# Redesigning an antibody against competence protein ComFB

The target, ComFB: MYAIYYFIVLNIIYAGDCKMEKTKKEYVLVNIAEELVRKKARELMADYDICKCEKCFLDVCAIVLNQSDAMYYTTEKGKLLQLLEATDYQFKTDLVVMILQAMKSVKENPKH

The starting antibody Fv: VH: EVKLVESEGGLVQPGSSMKFSCTASGFTFSEKDMAWVRQVPGKGLEWVANINKDGSKTDYLDSLKSRFIISRDNAKNILYLQMSSLKSEDTATYYCARQSVTGVFNYWGQGTTLTVSS VL: DIVMTQSQKFMSTSVGDRVSVTCKASQNVNYQLAWYQQKPGQSPKALIYSIEFRLSGVPDRFTGSGSGTDFTLTINNVQSEDLAYFCQQSHKGRSTFGGGTKLEIK

Modelled complex:
Amino acid sequence: MYAIYYFIVLNIIYAGDCKMEKTKKEYVLVNIAEELVRKKARELMADYDICKCEKCFLDVCAIVLNQSDAMYYTTEKGKLLQLLEATDYQFKTDLVVMILQAMKSVKENPKH
Amino acid sequence: EVKLVESEGGLVQPGSSMKFSCTASGFTFSEKDMAWVRQVPGKGLEWVANINKDGSKTDYLDSLKSRFIISRDNAKNILYLQMSSLKSEDTATYYCARQSVTGVFNYWGQGTTLTVSS
Amino acid sequence: DIVMTQSQKFMSTSVGDRVSVTCKASQNVNYQLAWYQQKPGQSPKALIYSIEFRLSGVPDRFTGSGSGTDFTLTINNVQSEDLAYFCQQSHKGRSTFGGGTKLEIK
């Protein structure tokens, strides 16, 4: 009983030490639709007569993302911008149109 | 407060080279796509070239691709247009413009005139 | 490249009138259509982007409409100045402009 307890505690300590050895590549899971919508909505709202508070920004994003297909990808952490740039032209253009329409809706009925 | 100021134009002979600069202020230059648009007497507006925010992508009017080079210096907030082998057809007012993600040129410089004449 | 045609080069009108400036694209421009106003000796000024959206500070007497290849800038309550109006498409970043329509005010 006593020796088994010490053995269990030591194995827990060694398992903790193994987790400290972070390694090589760091991968992320991203929804590129969300990343593009967030980025483009900031840019479009800046030039539009609309409330620019965080709530109105998030409402624009939510309206668009609830209407768009999710596009989940895994990528290396430093390569997200390359992934966004490589995304299909028509998909990016369709998102811009959806963002513009959501901006009209939020402008007419803000919930802040 | 967005401001785009093109360098001085000029009168040059055919075959000459010239470089325009455009100094930008009032916005984060490194976050915006830029373009050159020219206005040719009697022919109206013509897109010349564009460059994305970090300078990694450029595109040109096909007839100008071999002679014109767009570039940018994001540290100095300057857009450039290098023009070589100039022809009389290149006579125009050249505008520096900022381009929105919607494709509209929402800010324009005052324009600078190039005259190519013998 | 996409050809933008403004078939009317000149339009006569009077202060207070409603006029429609038209623009036709040779192929679908995928919502990427803008309108500009230009006074003589000045840079173009953007009015409308994405067919129907007014830029900040543009009066609501300017209205954009259309779809596919046929587009209209409607100007209500025309002012007392001769101005030129241009359409622009930017599909795939390769912008082209219409030849322009000049309003002549009587």

The site combines two mostly helical stretches of ComFB, Lys39 to Lys52 and Glu85 to Lys107, mixing hydrophobic and charged side chains. The prefixes H: and L: mark the antibody's heavy and light chains, target residues have none, and each chain is numbered sequentially. All structures and outcomes here are computed, not measured. Each round alters the incumbent, the best design so far.

## Round 1: H:Val101→Leu

Problem: H:Val101, in CDR-H3, rests against Glu43 and Leu44. Is leucine a help, a hindrance, or neither?

Solution: A predicted help, and this becomes the incumbent. Leucine also reaches Lys40 and Val96, probably filling the space better, although H:Lys57 loses its salt bridge to Glu85.

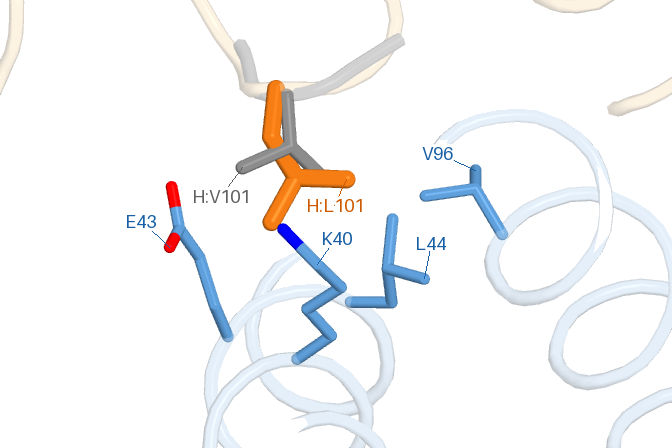
H:Val101→Leu, old side chain gray and new orange, with target residues Lys40, Glu43, Leu44 and Val96 in blue. In every panel, a dashed line is a polar contact in that particular model; the description keeps to bonds found in a majority of the models.

## Round 2: H:Leu101→Val and L:Tyr31→Ala

Problem: H:Leu101 makes the contacts just described, and L:Tyr31, in CDR-L1, touches Val97. Does shrinking both favour or disfavour binding?

Solution: It strongly disfavours predicted binding, so the incumbent stays. No reliable pose emerges. Lost packing may contribute, but this round cannot apportion the blame.

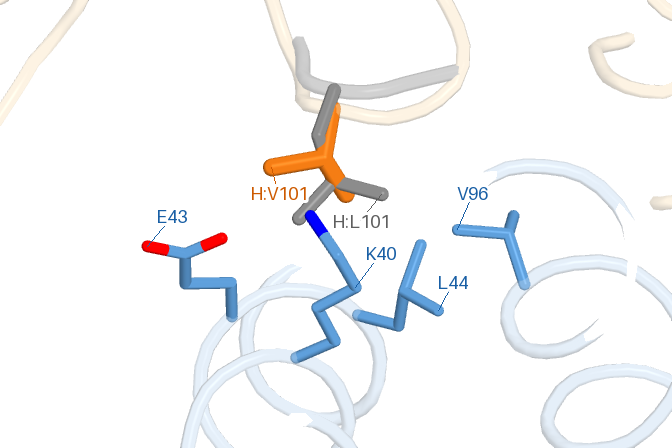
H:Leu101→Val beside Lys40, Glu43, Leu44 and Val96.

## Round 3: L:Asn30→Ser and L:Phe53→Trp

Problem: L:Asn30, in CDR-L1, hydrogen-bonds to Gln90, while L:Phe53, in CDR-L2, lies against Tyr48, Leu100 and Lys104. Do these replacements hurt binding?

Solution: Yes, predicted binding suffers badly, and both are dropped. The antibody cannot be confidently placed. Serine may be too short, tryptophan too bulky, or both.

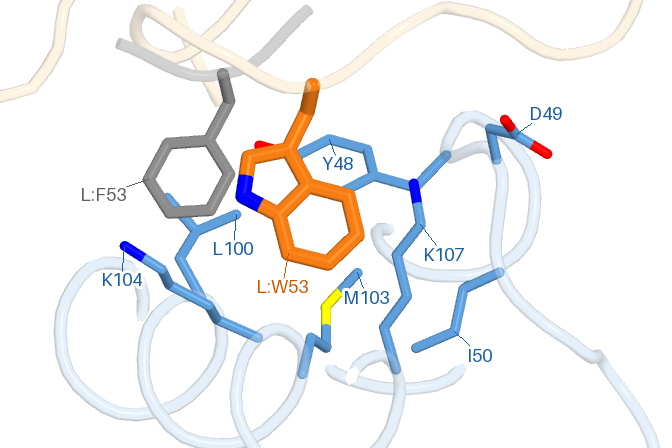
L:Phe53→Trp near Tyr48, Leu100 and Lys104.

## Round 4: L:Ser50→Arg

Problem: L:Ser50, in CDR-L2, just grazes Leu100. What is your verdict on arginine: help, hindrance, or neither?

Solution: A large predicted hindrance, so serine stays. There is no dependable pose to inspect, but a long, charged side chain plausibly fits poorly beside hydrophobic Leu100.

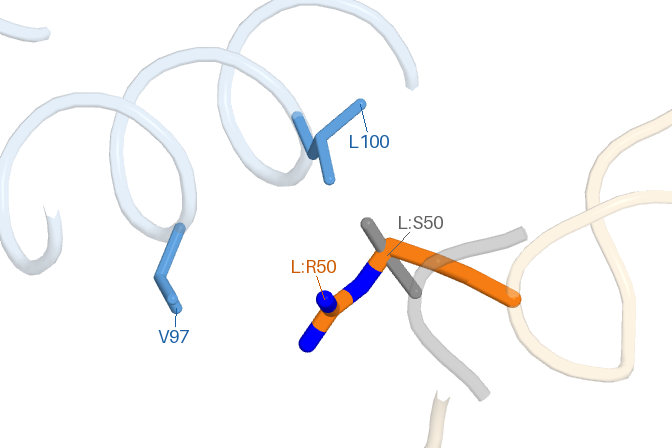
L:Ser50→Arg beside Val97 and Leu100.

## Round 5: L:Tyr49→Phe and L:Phe53→Tyr

Problem: Framework residue L:Tyr49 brushes Asp47, Tyr48, Leu100 and Met103, and L:Phe53 contacts Tyr48, Leu100 and Lys104. Does removing one hydroxyl and adding another favour binding?

Solution: It favours predicted binding, and both replacements join the incumbent. L:Phe49 settles against Asp47 and Tyr48, while L:Tyr53 keeps the ring's contacts and hydrogen-bonds to the Leu100 backbone. L:Arg54 gains a salt bridge and backbone hydrogen bond with Asp49. Together these seem to outweigh lost contacts with Tyr89 and the approach of L:Arg54 to like-charged Lys107.

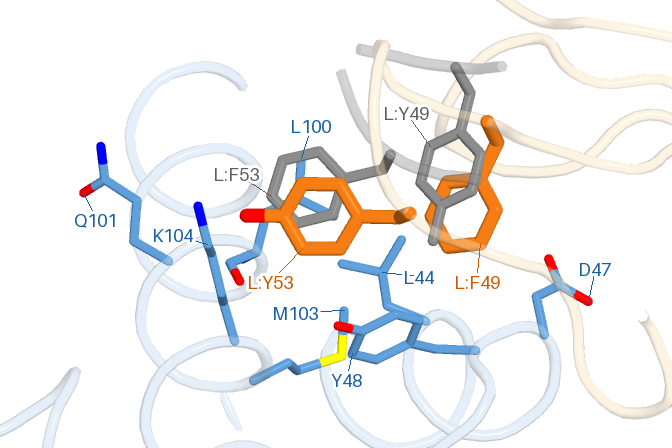
L:Tyr49→Phe and L:Phe53→Tyr with Asp47, Tyr48, Leu100 and Lys104.

## Round 6: L:Tyr31→Trp and L:Tyr53→His

Problem: L:Tyr31 touches Val97, and L:Tyr53 combines packing with its backbone hydrogen bond. Does changing both rings hurt?

Solution: Yes, modelled binding falls sharply, and the tyrosines stay. No trustworthy pose results. Histidine may fall short of the Leu100 backbone, or tryptophan may crowd its neighbours.

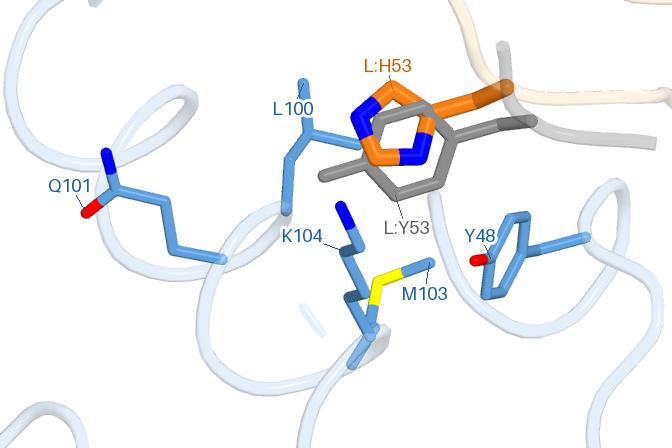
L:Tyr53→His near Tyr48, Leu100 and Lys104.

## Round 7: H:Lys32→His and L:Ser56→Gln

Problem: H:Lys32, in CDR-H1, skims Glu43. L:Ser56, in CDR-L2, hydrogen-bonds to Lys52 and the backbones of Asp47 and Tyr48. Is this pair a help, a hindrance, or neither?

Solution: A predicted help, and both are carried forward. H:His32 makes no stable contact, and L:Gln56 keeps only the Asp47 and Lys52 bonds. The contacts do not explain the gain.

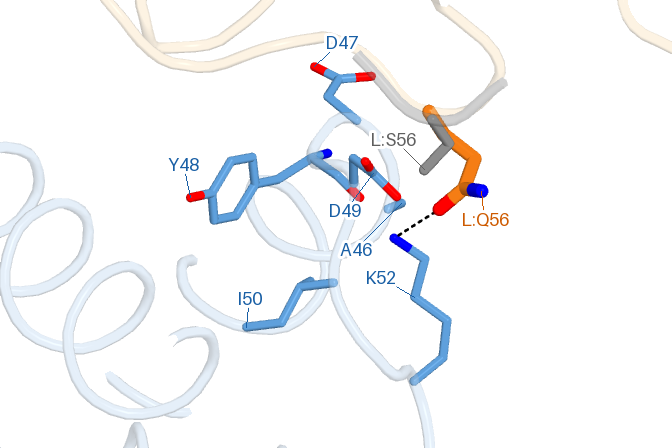
L:Ser56→Gln with Asp47, Tyr48 and Lys52.

## Round 8: L:Tyr53→Trp

Problem: L:Tyr53 sits among Tyr48, Leu100 and Lys104, bonded to the Leu100 backbone. Does a larger ring favour or disfavour binding?

Solution: It strongly disfavours computed binding, and tyrosine stays. Tryptophan also touches Gln101, and H:Arg98 pairs with Asp47, but the backbone bond disappears. So do the H:Glu31 salt bridge to Lys39 and some packing by L:Tyr31 and L:Phe49, suggesting that the bulk unsettles the wider interface.

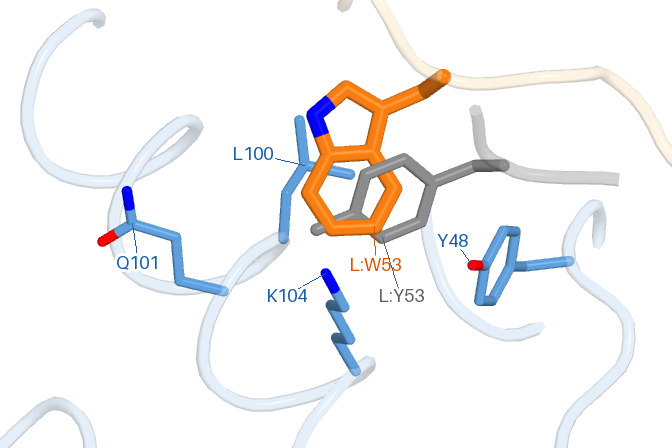
L:Tyr53→Trp with Tyr48, Leu100, Gln101 and Lys104.

## Round 9: L:Tyr31→Asn and L:Lys92→Gly

Problem: L:Tyr31 now covers Val96, Val97 and Leu100, while L:Lys92, in CDR-L3, has no lasting contact. Do these replacements hurt?

Solution: No, predicted binding is essentially unchanged, and the incumbent remains. Neither new residue engages the target, and L:Ser50 loses its packing against Leu100. The ring may be dispensable, unless glycine compensates for its loss.

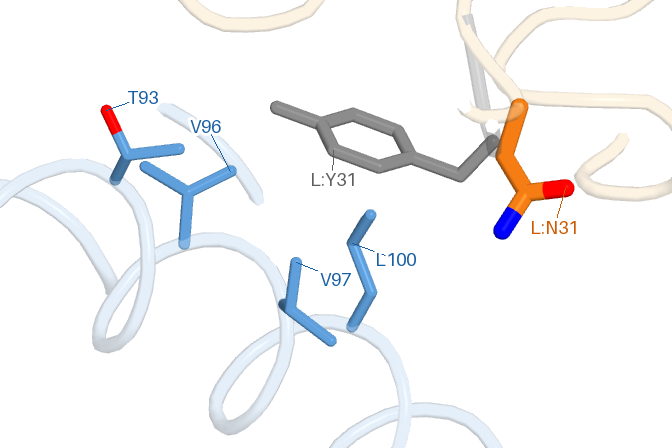
L:Tyr31→Asn beside Thr93, Val96, Val97 and Leu100.

## Round 10: H:Leu101→Met and L:Gly93→Gln

Problem: H:Leu101 now meets Lys40, Glu43 and Leu44, and L:Gly93, in CDR-L3, makes no consistent contact. Help, hindrance, or neither?

Solution: Neither, really, by prediction, so the incumbent holds. Methionine keeps those contacts and adds Val96, while glutamine finds no regular partner. Another long hydrophobic side chain apparently serves about as well as leucine.

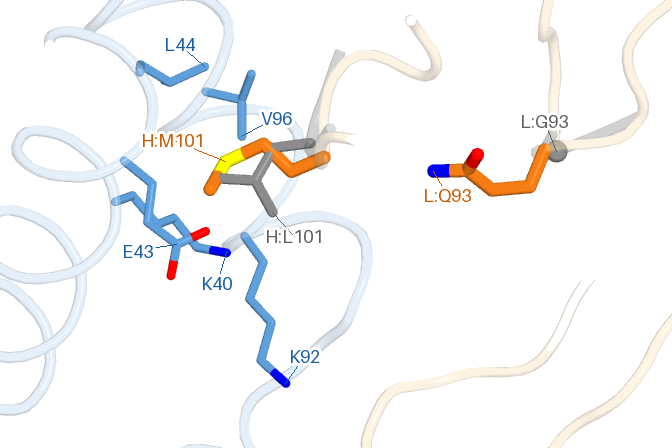
H:Leu101→Met and L:Gly93→Gln with Lys40, Glu43, Leu44 and Val96.

## Round 11: H:Leu101→Val and L:Ser50→His

Problem: H:Leu101 contacts Lys40, Glu43 and Leu44, and L:Ser50 now rests on Leu100. Does shrinking one and enlarging the other favour binding?

Solution: It disfavours predicted binding, and neither is kept. Histidine still meets Leu100, but valine misses Lys40. The Lys39 salt bridge and some L:Tyr31 packing go, despite new bonds to Tyr89 and Gln90. Valine's shorter reach probably contributes, as round 1 suggests.

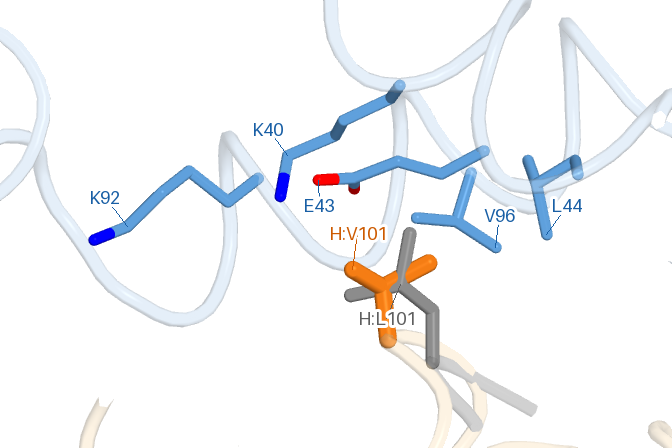
H:Leu101→Val with Lys40, Glu43, Leu44 and Val96.

## Round 12: L:Phe49→Tyr

Problem: L:Phe49 presses against Asp47 and Tyr48. Does restoring its hydroxyl hurt?

Solution: Yes, it hurts modelled binding, so phenylalanine stays. Tyrosine only brushes the target, and the Lys39 salt bridge and some L:Tyr31 packing again give way to other polar contacts. The hydroxyl seems to prevent the ring from seating closely.

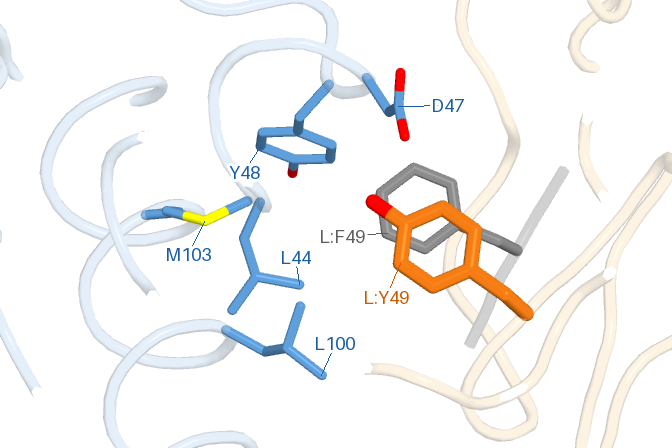
L:Phe49→Tyr near Asp47, Tyr48, Leu100 and Met103.

## Round 13: H:Leu101→Asp and L:Phe49→Val

Problem: H:Leu101 lies against Lys40, Glu43 and Leu44, and L:Phe49 against Asp47 and Tyr48. What is your verdict on replacing both?

Solution: A large predicted hindrance, leaving the incumbent in place. No convincing pose is found. Aspartate may repel Glu43, and valine may be too small to stand in for the ring.

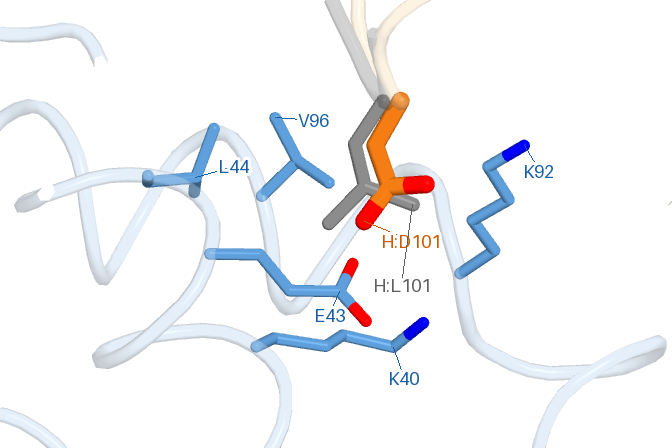
H:Leu101→Asp, overlaid on the incumbent's pose, with Lys40, Glu43 and Leu44.

## Round 14: L:Tyr53→Phe and L:Leu55→Arg

Problem: L:Tyr53 bonds to the Leu100 backbone, and its CDR-L2 neighbour L:Leu55 lightly touches Asp47 and Asp49. Does this pair favour or disfavour binding?

Solution: It disfavours predicted binding and is dropped. Phenylalanine retains the packing without the hydrogen bond, and arginine only grazes Asp47. Other contacts shift, and the Lys39 salt bridge goes. The missing hydroxyl is a plausible cause, though it is not isolated here.

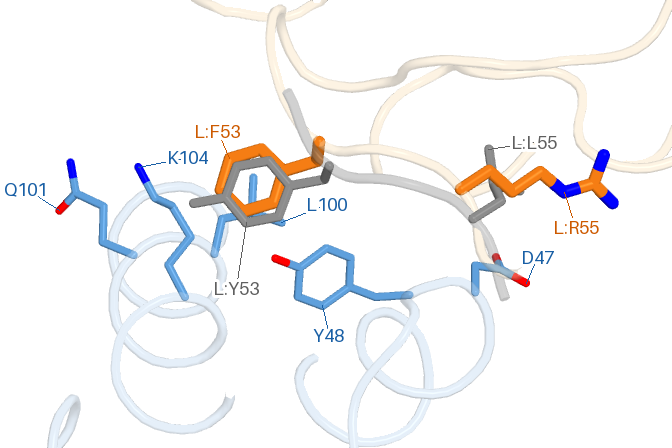
L:Tyr53→Phe and L:Leu55→Arg with Asp47, Tyr48, Leu100 and Lys104.

## Round 15: L:Glu52→Phe

Problem: L:Glu52, in CDR-L2, forms a salt bridge with Lys104. Does phenylalanine hurt?

Solution: Yes, it hurts computed binding, and glutamate stays. The ring finds no lasting contact, so the likely cost is a charge pair lost with little in return.

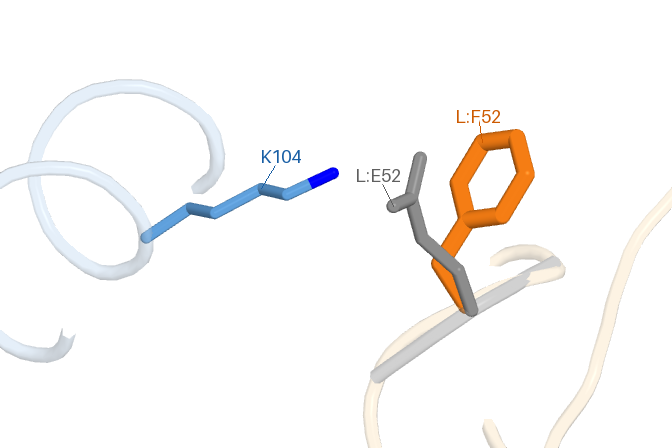
L:Glu52→Phe beside Lys104.

## The final design

The best design is the incumbent from round 7: VH: EVKLVESEGGLVQPGSSMKFSCTASGFTFSEHDMAWVRQVPGKGLEWVANINKDGSKTDYLDSLKSRFIISRDNAKNILYLQMSSLKSEDTATYYCARQSLTGVFNYWGQGTTLTVSS VL: DIVMTQSQKFMSTSVGDRVSVTCKASQNVNYQLAWYQQKPGQSPKALIFSIEYRLQGVPDRFTGSGSGTDFTLTINNVQSEDLAYFCQQSHKGRSTFGGGTKLEIK

It carries H:Lys32→His, H:Val101→Leu, L:Tyr49→Phe, L:Phe53→Tyr and L:Ser56→Gln. Its interface is confidently modelled, and it is predicted to bind far better than the start.

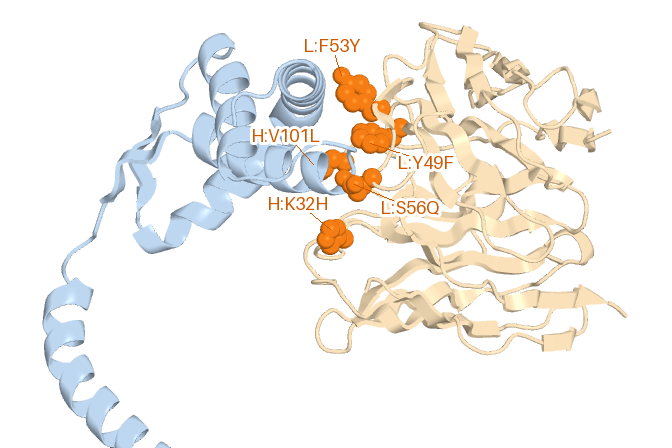
The final complex, with the target pale blue, the antibody pale orange and the changed side chains as orange spheres.

## What ComFB wants from a binder

The predictions favour a long hydrophobic side chain, leucine or methionine, at H:101 against Lys40, Glu43 and Leu44. They prefer phenylalanine at L:49 against Asp47 and Tyr48, and tyrosine at L:53, where it both packs and bonds to the Leu100 backbone.

Polar contacts surround this core: L:Glu52 with Lys104, H:Glu31 with Lys39, L:Arg54 with Asp49, H:Asn106 with Asp47, and L:Gln56 with Asp47 and Lys52. Of these, only the acid at L:52 is tested alone.

The predictions argue against valine at H:101, tyrosine at L:49, arginine at L:50, phenylalanine at L:52 and tryptophan at L:53. Aspartate at H:101 is also suspect, though seen only in a pair. Overall, they favour close fit and matched polar partners over added bulk.